The target is the outer membrane lipoprotein carrier protein LolA from Acetobacteraceae.

Target sequence: MRRRAGSGIFLLILAAWPALAGSGEALTIGALMAQLGTVTESHARFEETKTLRALSAPVETSGTLFYRRPDHLEKITFPPHSEQLVVEGGKLRLSLPGAAPQEFDLARTPPIAALVEAIRATLAGDLAALQRNYSVGLDGNAADWHLTLVPSDPEVARFLRAARLSGTGRELREVSFTQANGDTSVMRITPLP

Starting minibinder: MKRLSDEKLKEYFESAKKQLESQGIKFDNQTFEEFKAEVREYSEIFEMEEEDVAKNFKLLFFI

Predicted structure:
């Protein structure tokens, strides 16, 4: 951080550090990713709010998440917005009521792959994979960390402005996406035993 | 890449509205011209046929 506290007067009054500076050692991206990478499996509940220009009111959903290292993700959304999303083996499968399941090869759909990788690579502690798709910024400390991911690929950036992930220790607690058109999603995550 | 006719795009637009409304979601703040423009833009971004984008339009907003 390059913010200066103070005026052109050379008084030795120390300004309070920004709220993001902890009382201990600063958390590095490498240390965070190493800690996240120790998790082999996790199960969680989510609550998600989508604010979309096409809709006159936000959509609120809830459901469950499951992760198994390194590449298995499940998102199951409860009625009335029932949805099942499974990522594994470089493929994304989406099941919606009244429609045939859809399958996407992530290697052939870069913007979808970038969205998946924001979550998967963070949970896996795979910094190299994150950096293939994103410029990665970190704020906060081990108890309250915040990752900001900005797409590196101009074609992905036409769709996604930024992804933000936050958590505590090894636990992911929130994921948000801001689309280039201003649409947003915010997913709050509560671990399950 | 094949462009869909306005007639076909309107069919998909109405189908998306019906499906979302069946889930309790009011799809009432987007015009047909906005839907058409987004289908064409997303077809370019995702390198998908316009028909595939239009059929799966809500997927791109609700994933």
């Amino acid at each position: 951080m390059r913010r200066r506290a103070g005026s052109g007067i050379f008084l030795l009054i120390l300004a309070a550090w920004p709220a993001l500076a902890g009382s201990g050692e600063a958390l590095t991206i490498g240390a965070l990713m190493a800690q996240l990478g120790t998790v082999t499996e996790s199960h969680a509940r989510f609550e998600e709010t989508k604010t979309l220009r096409a809709l006159s009111a936000p959509v609120e959903t809830s459901g469950t998440l499951f992760y198994r290292r390194p590449d298995h993700l499940e998102k199951i959304t409860f009625p009335p917005h029932s949805e099942q999303l499974v990522v594994e083996g470089g493929k994304l499968r989406l099941s919606l009521p009244g429609a045939a399941p859809q399958e996407f090869d992530l290697a052939r759909t870069p913007p979808i792959a970038a969205l998946v990788e924001a979550i998967r690579a963070t949970l896996a502690g795979d910094l190299a994979a994150l950096q293939r798709n994103y410029s990665v910024g970190l704020d906060g400390n081990a108890a309250d960390w915040h990752l900001t991911l900005v797409p590196s690929d101009p074609e992905v950036a036409r769709f996604l402005r930024a992804a933000r992930l936050s958590g505590t220790g090894r636990e992911l607690r929130e994921v948000s996406f801001t689309q280039a058109n201003g649409d947003t999603s915010v997913m709050r995550i509560t671990p399950l035993p | 890449m094949k462009r869909l006719s306005d007639e076909k795009l309107k069919e998909y637009f109405e189908s998306a509205k019906k499906q979302l409304e069946s889930q309790g979601i009011k799809f009432d703040n987007q015009t047909f011209e906005e839907f058409k423009a987004e289908v064409r833009e997303y077809s370019e971004i995702f390198e998908m046929e316009e028909e595939d984008v239009a059929k799966n339009f809500k997927l791109l907003f609700f994933i």

Every structure and binding outcome here is computed, not measured in an experiment.

What's the likely effect of M48E, at a binder loop position with no steady target contact?

Result: Likely no real change. E48 forms a salt bridge with target R108, but an exposed charge pair may only just repay the cost of shedding water. The starting design remains the running best.

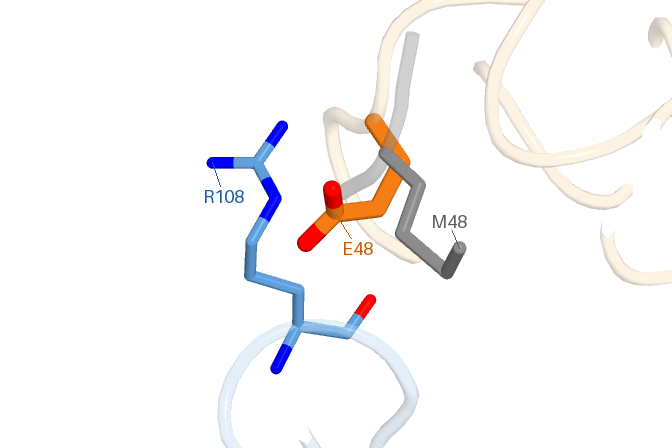
M48E near target R108, with the old side chain gray, the new one orange and target residues blue. Here and below, any dashes link polar atoms that lie close in one sampled model; some don't hold up in repeat predictions, and the text doesn't count them.

Up, down, or flat: predicted binding after Y42L/F61D? In helix 2, Y42 grazes target F159, Q179 and N181; in helix 4, F61 grazes target K50 and L52.

Result: Flat, as modelled, so neither is kept. L42 rests against target F159. D61 meets target L52 and hydrogen-bonds through its backbone to target Q179, but repulsion from target D183 may cancel these gains.

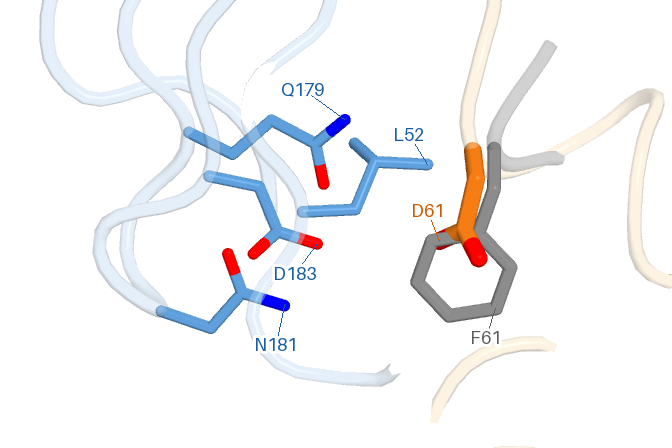
F61D with target L52, Q179, N181 and D183.

Should K26F/E34D/I45F be considered a predicted gain-of-binding variant? K26 brushes target L55 and S56, E34 has no steady partner, and I45 leans on target R158.

Result: No, it is predicted to lose binding and is dropped. It cannot be placed reliably on the target, leaving the cause unclear.

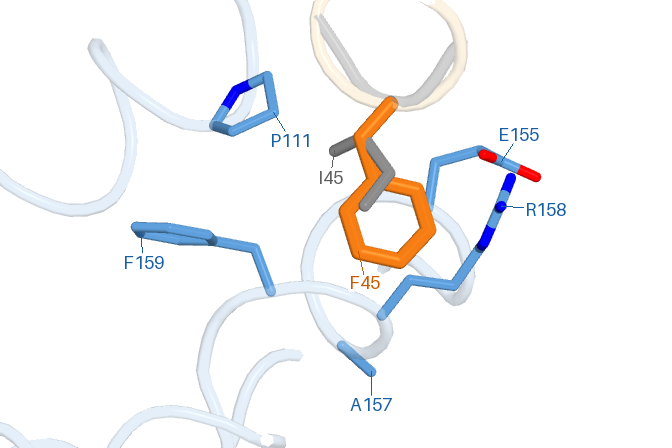
I45F overlaid on the earlier pose, near target P111, R158 and F159.

Is the Q19N/F61V variant predicted to bind more tightly than the running best? Q19, in helix 1, skims target A99, much as F61 skims target K50 and L52.

Result: No, about as tightly in the prediction, so it is set aside. N19 has no steady contact. V61 sits against target L52, perhaps burying too little surface to matter.

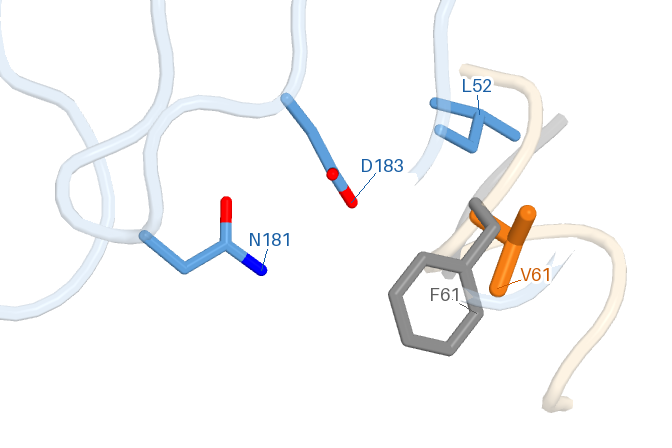
F61V with target L52, N181 and D183.

Would I25V/Q30N/L59N be expected to bind any differently from the running best? Loop residue I25 contacts target L55, V59 and H81, Q30 contacts target A54, and L59 in helix 4 lies against target L94 and L96.

Result: Yes, weaker binding is predicted, and the variant is discarded. No trustworthy pose emerges, though polar asparagine plausibly makes a poor partner for two leucines.

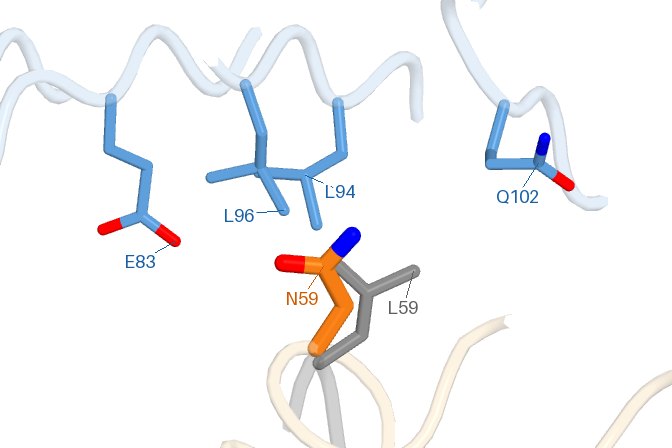
L59N overlaid on the earlier pose, near target E83, L94, L96 and Q102.

Could E47H/F61L weaken the modelled interaction? Loop residue E47 has no steady partner, and F61 still only grazes target K50 and L52.

Result: Unlikely; it is expected to strengthen it, and becomes the running best. H47 hydrogen-bonds to target E155 and the backbone of target R108, while L61 packs against target L52. Aspartate and valine at 61 also reached that leucine in variants that gained nothing, hinting that histidine matters, though neither replacement is tested alone.

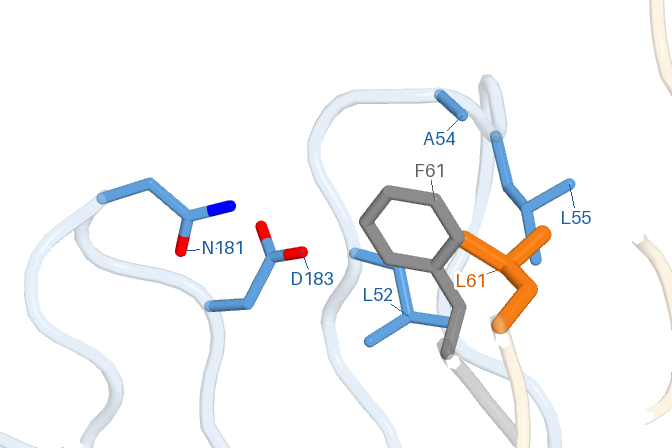
F61L with target L52, A54 and L55.

What's the likely effect of Q23D, which shortens a helix 1 side chain resting on target H81?

Result: Likely a gain in binding, and D23 is carried forward. It only brushes target P80 and H81, so contacts don't explain the gain. A short acidic group may suit the histidine's surroundings.

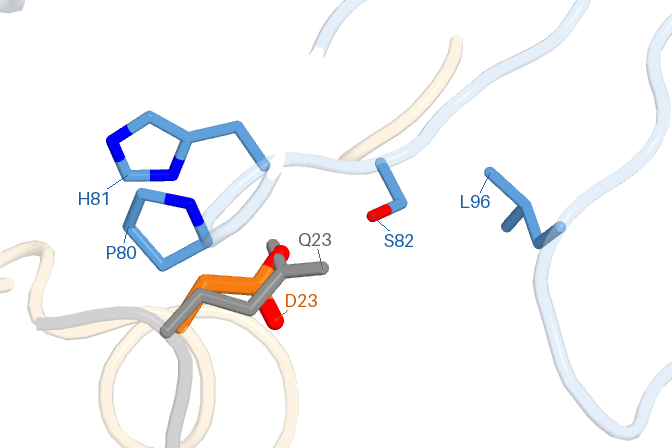
Q23D with target P80, H81, S82 and L96.

Up, down, or flat: computed binding after E38A/L60K? E38, in helix 2, sits near the similarly charged target D183, while L60, in helix 4, has no steady contact.

Result: Sharply down in the prediction, so both are rejected. Neither new residue engages the target, but binder F62 loses target L52 and binder I63 loses target I112. A charge at 60 may unsettle the binder's hydrophobic tail, although E38A could contribute.

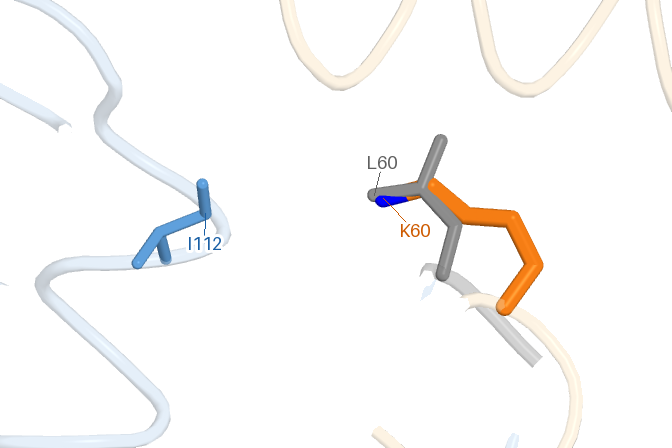
L60K with target I112.

Should I45L/F62P be considered a predicted gain-of-binding variant? I45 contacts target P111, R158 and F159, and F62, in helix 4, nestles among target K50, L52 and V59.

Result: No, the predicted loss is large, and the running best stands. The pose shifts, L45 keeps only target R158, and P62 meets target I112. Proline removes an aromatic ring and tends to disrupt helices, making it a plausible but unproven culprit.

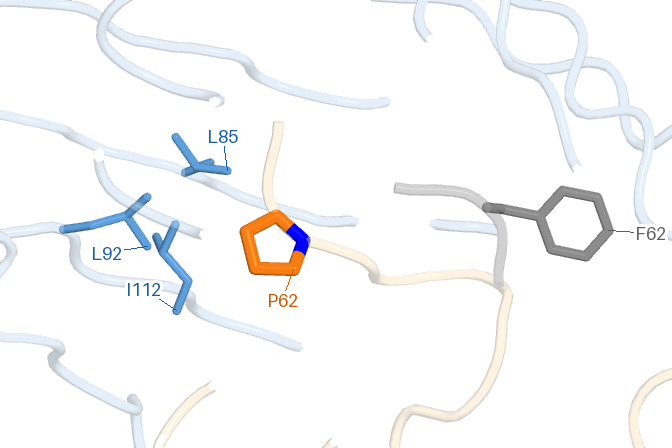
F62P in the new pose with the old binder overlaid, near target L85, L92 and I112.

Is D23E/N29K/E38P predicted to bind more tightly than the running best? D23 skims target P80 and H81, and E38 lies near target D183. Loop residue N29 touches target L55 and S56 and hydrogen-bonds to the backbone of target R53.

Result: No, less tightly as modelled, so it is dropped. E23 gains packing and a hydrogen bond with target H81, but K29 and P38 make no steady contacts. Losing the asparagine's grip, or putting proline in helix 2, may outweigh that gain.

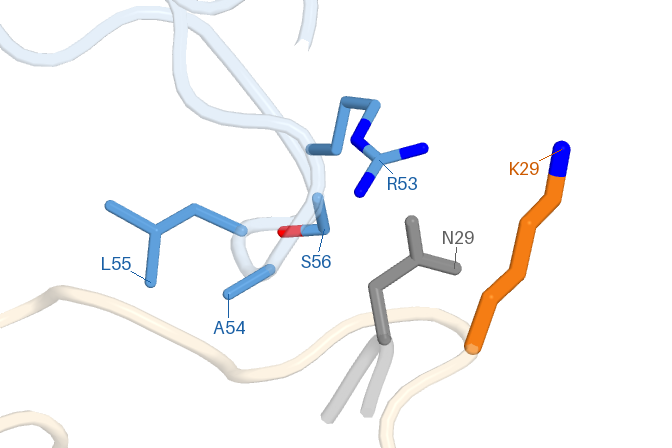
N29K with target R53, A54, L55 and S56.

Would Q30E/E41Y be expected to change how the binder holds the target? Q30 rests on target A54, and E41, in helix 2, just reaches target R158.

Result: Yes, it is predicted to bind more strongly, and both are kept. E30 retains the alanine contact, while Y41 hydrogen-bonds to the backbone of target R158. Tyrosine's longer reach may help, though its effect isn't isolated.

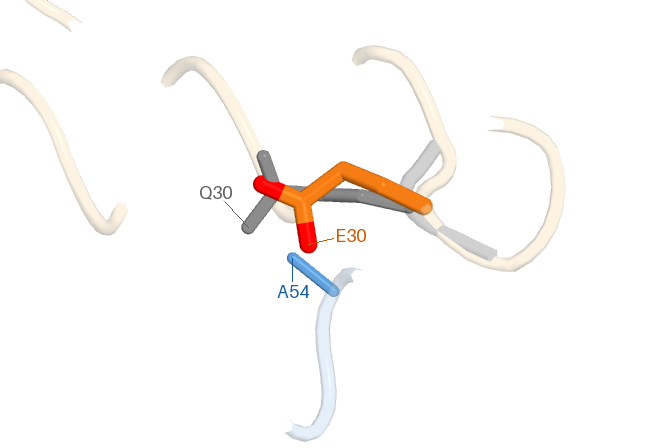
Q30E with target A54.

Could H47Y/I63L weaken the modelled interaction? H47 hydrogen-bonds to the backbone of target R108, and the terminal I63 touches target L94 and I112.

Result: Yes, it likely weakens it greatly, and neither is kept. Y47 trades the hydrogen bond for packing against target P110, and L63 contacts target L92 and L94. Binder F62 also loses its backbone hydrogen bond to target K50, suggesting that the tail's fit depends on shape as well as hydrophobicity.

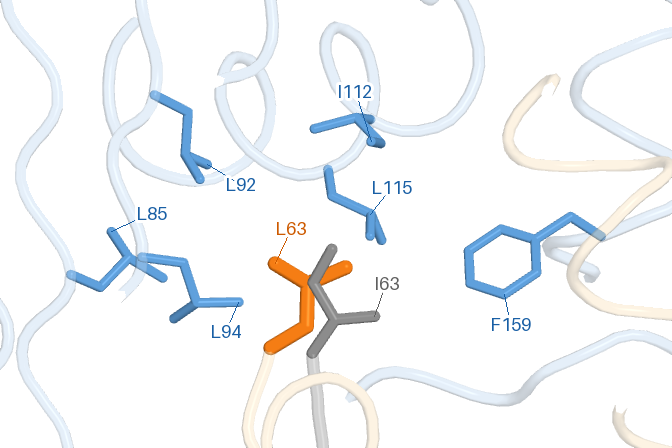
I63L with target L92, L94 and I112.

What's the likely effect of D23N/E30M? D23 lightly touches target P80 and H81, and E30 sits against target A54.

Result: Likely a loss in binding, so the running best stays. Both positions keep their contacts, which therefore explain little. Each replacement removes a negative charge, so the cause may be electrostatic.

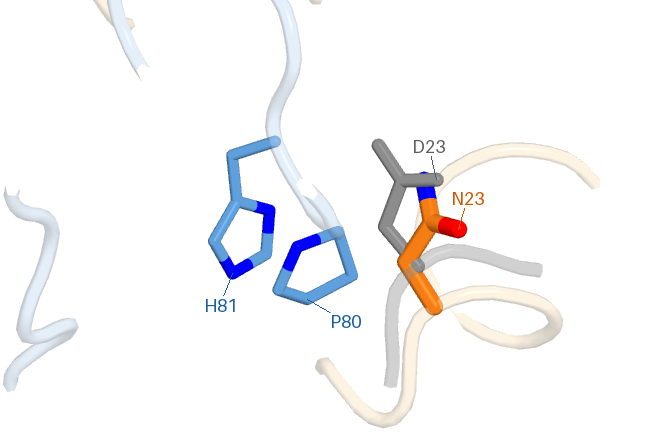
D23N with target P80 and H81.

Up, down, or flat: predicted binding after E30D/Y42A/F46S? E30 contacts target A54, Y42 grazes target F159, and F46, in helix 2, covers target I112 and F159.

Result: Far down, as computed, and the variant is discarded. D30 and A42 have no steady partners, and S46 touches target F104 instead. Removing two aromatic rings probably leaves a hydrophobic patch poorly covered.

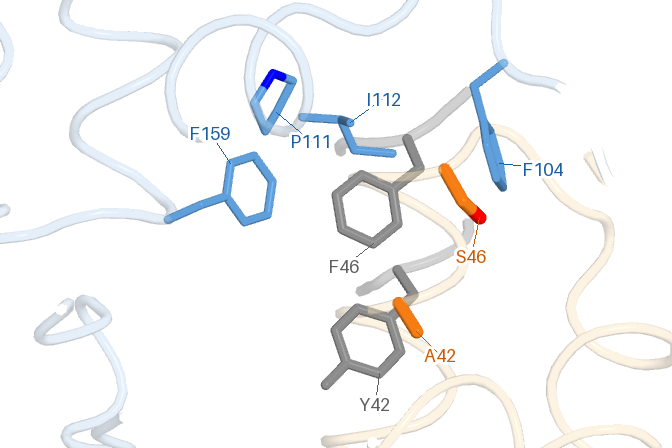
F46S and Y42A with target F104, P111, I112 and F159.

Should I25L/E38R/L60Y be considered a predicted gain-of-binding variant? I25 contacts target L55, V59 and H81, E38 now forms a salt bridge with target R53, and L60 brushes target F104.

Result: Yes, it gains predicted binding and becomes the running best. L25 keeps the same partners, R38 pairs with target D183 despite the nearby positive charge of target R53, and Y60 packs against target F104. The new charge pair and aromatic contact may both contribute.

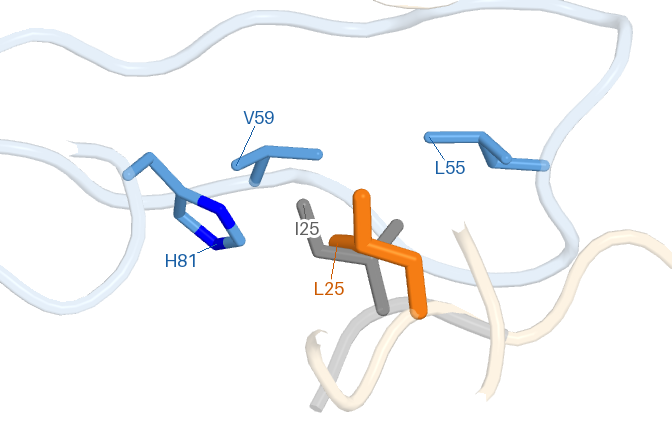
I25L with target L55, V59 and H81.

The overall best design carries Q23D/I25L/Q30E/E38R/E41Y/E47H/L60Y/F61L and is predicted to bind far better than the start, with a confidently modelled interface.

Final sequence: MKRLSDEKLKEYFESAKKQLESDGLKFDNETFEEFKARVRYYSEIFHMEEEDVAKNFKLYLFI

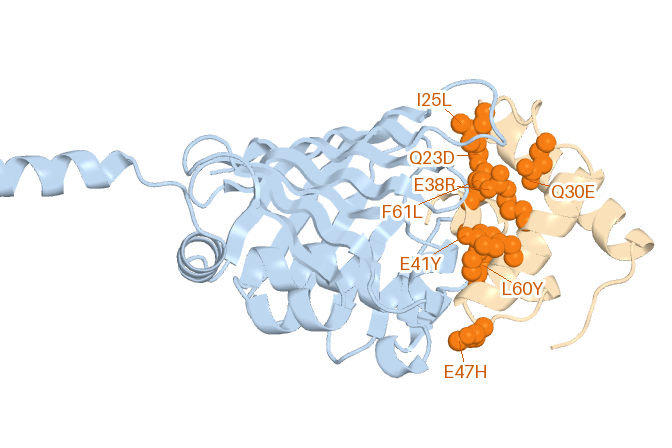
The final complex, with the target pale blue, the binder pale orange and side chains that differ from the start as orange spheres.

Against this target, the predictions favor well-fitted hydrophobic side chains in three regions. Binder L25, F27, L61 and F62 cover the surface around target L52, L55 and V59. Binder I45, F46 and I63 cover target P111, I112 and F159, while binder L59 and Y60 meet target L94, L96 and F104.

Around these, they favor hydrogen-bonding side chains at binder N29, Y41 and H47, a short acid at 23, and possibly glutamate at 30 and arginine at 38. Only Q23D shows its benefit in isolation.

They disfavor variants that put asparagine at binder position 59 or lysine at 60, strip the rings from 42 and 46, or place proline in a helix. Because those replacements came with others, each is a caution rather than a rule.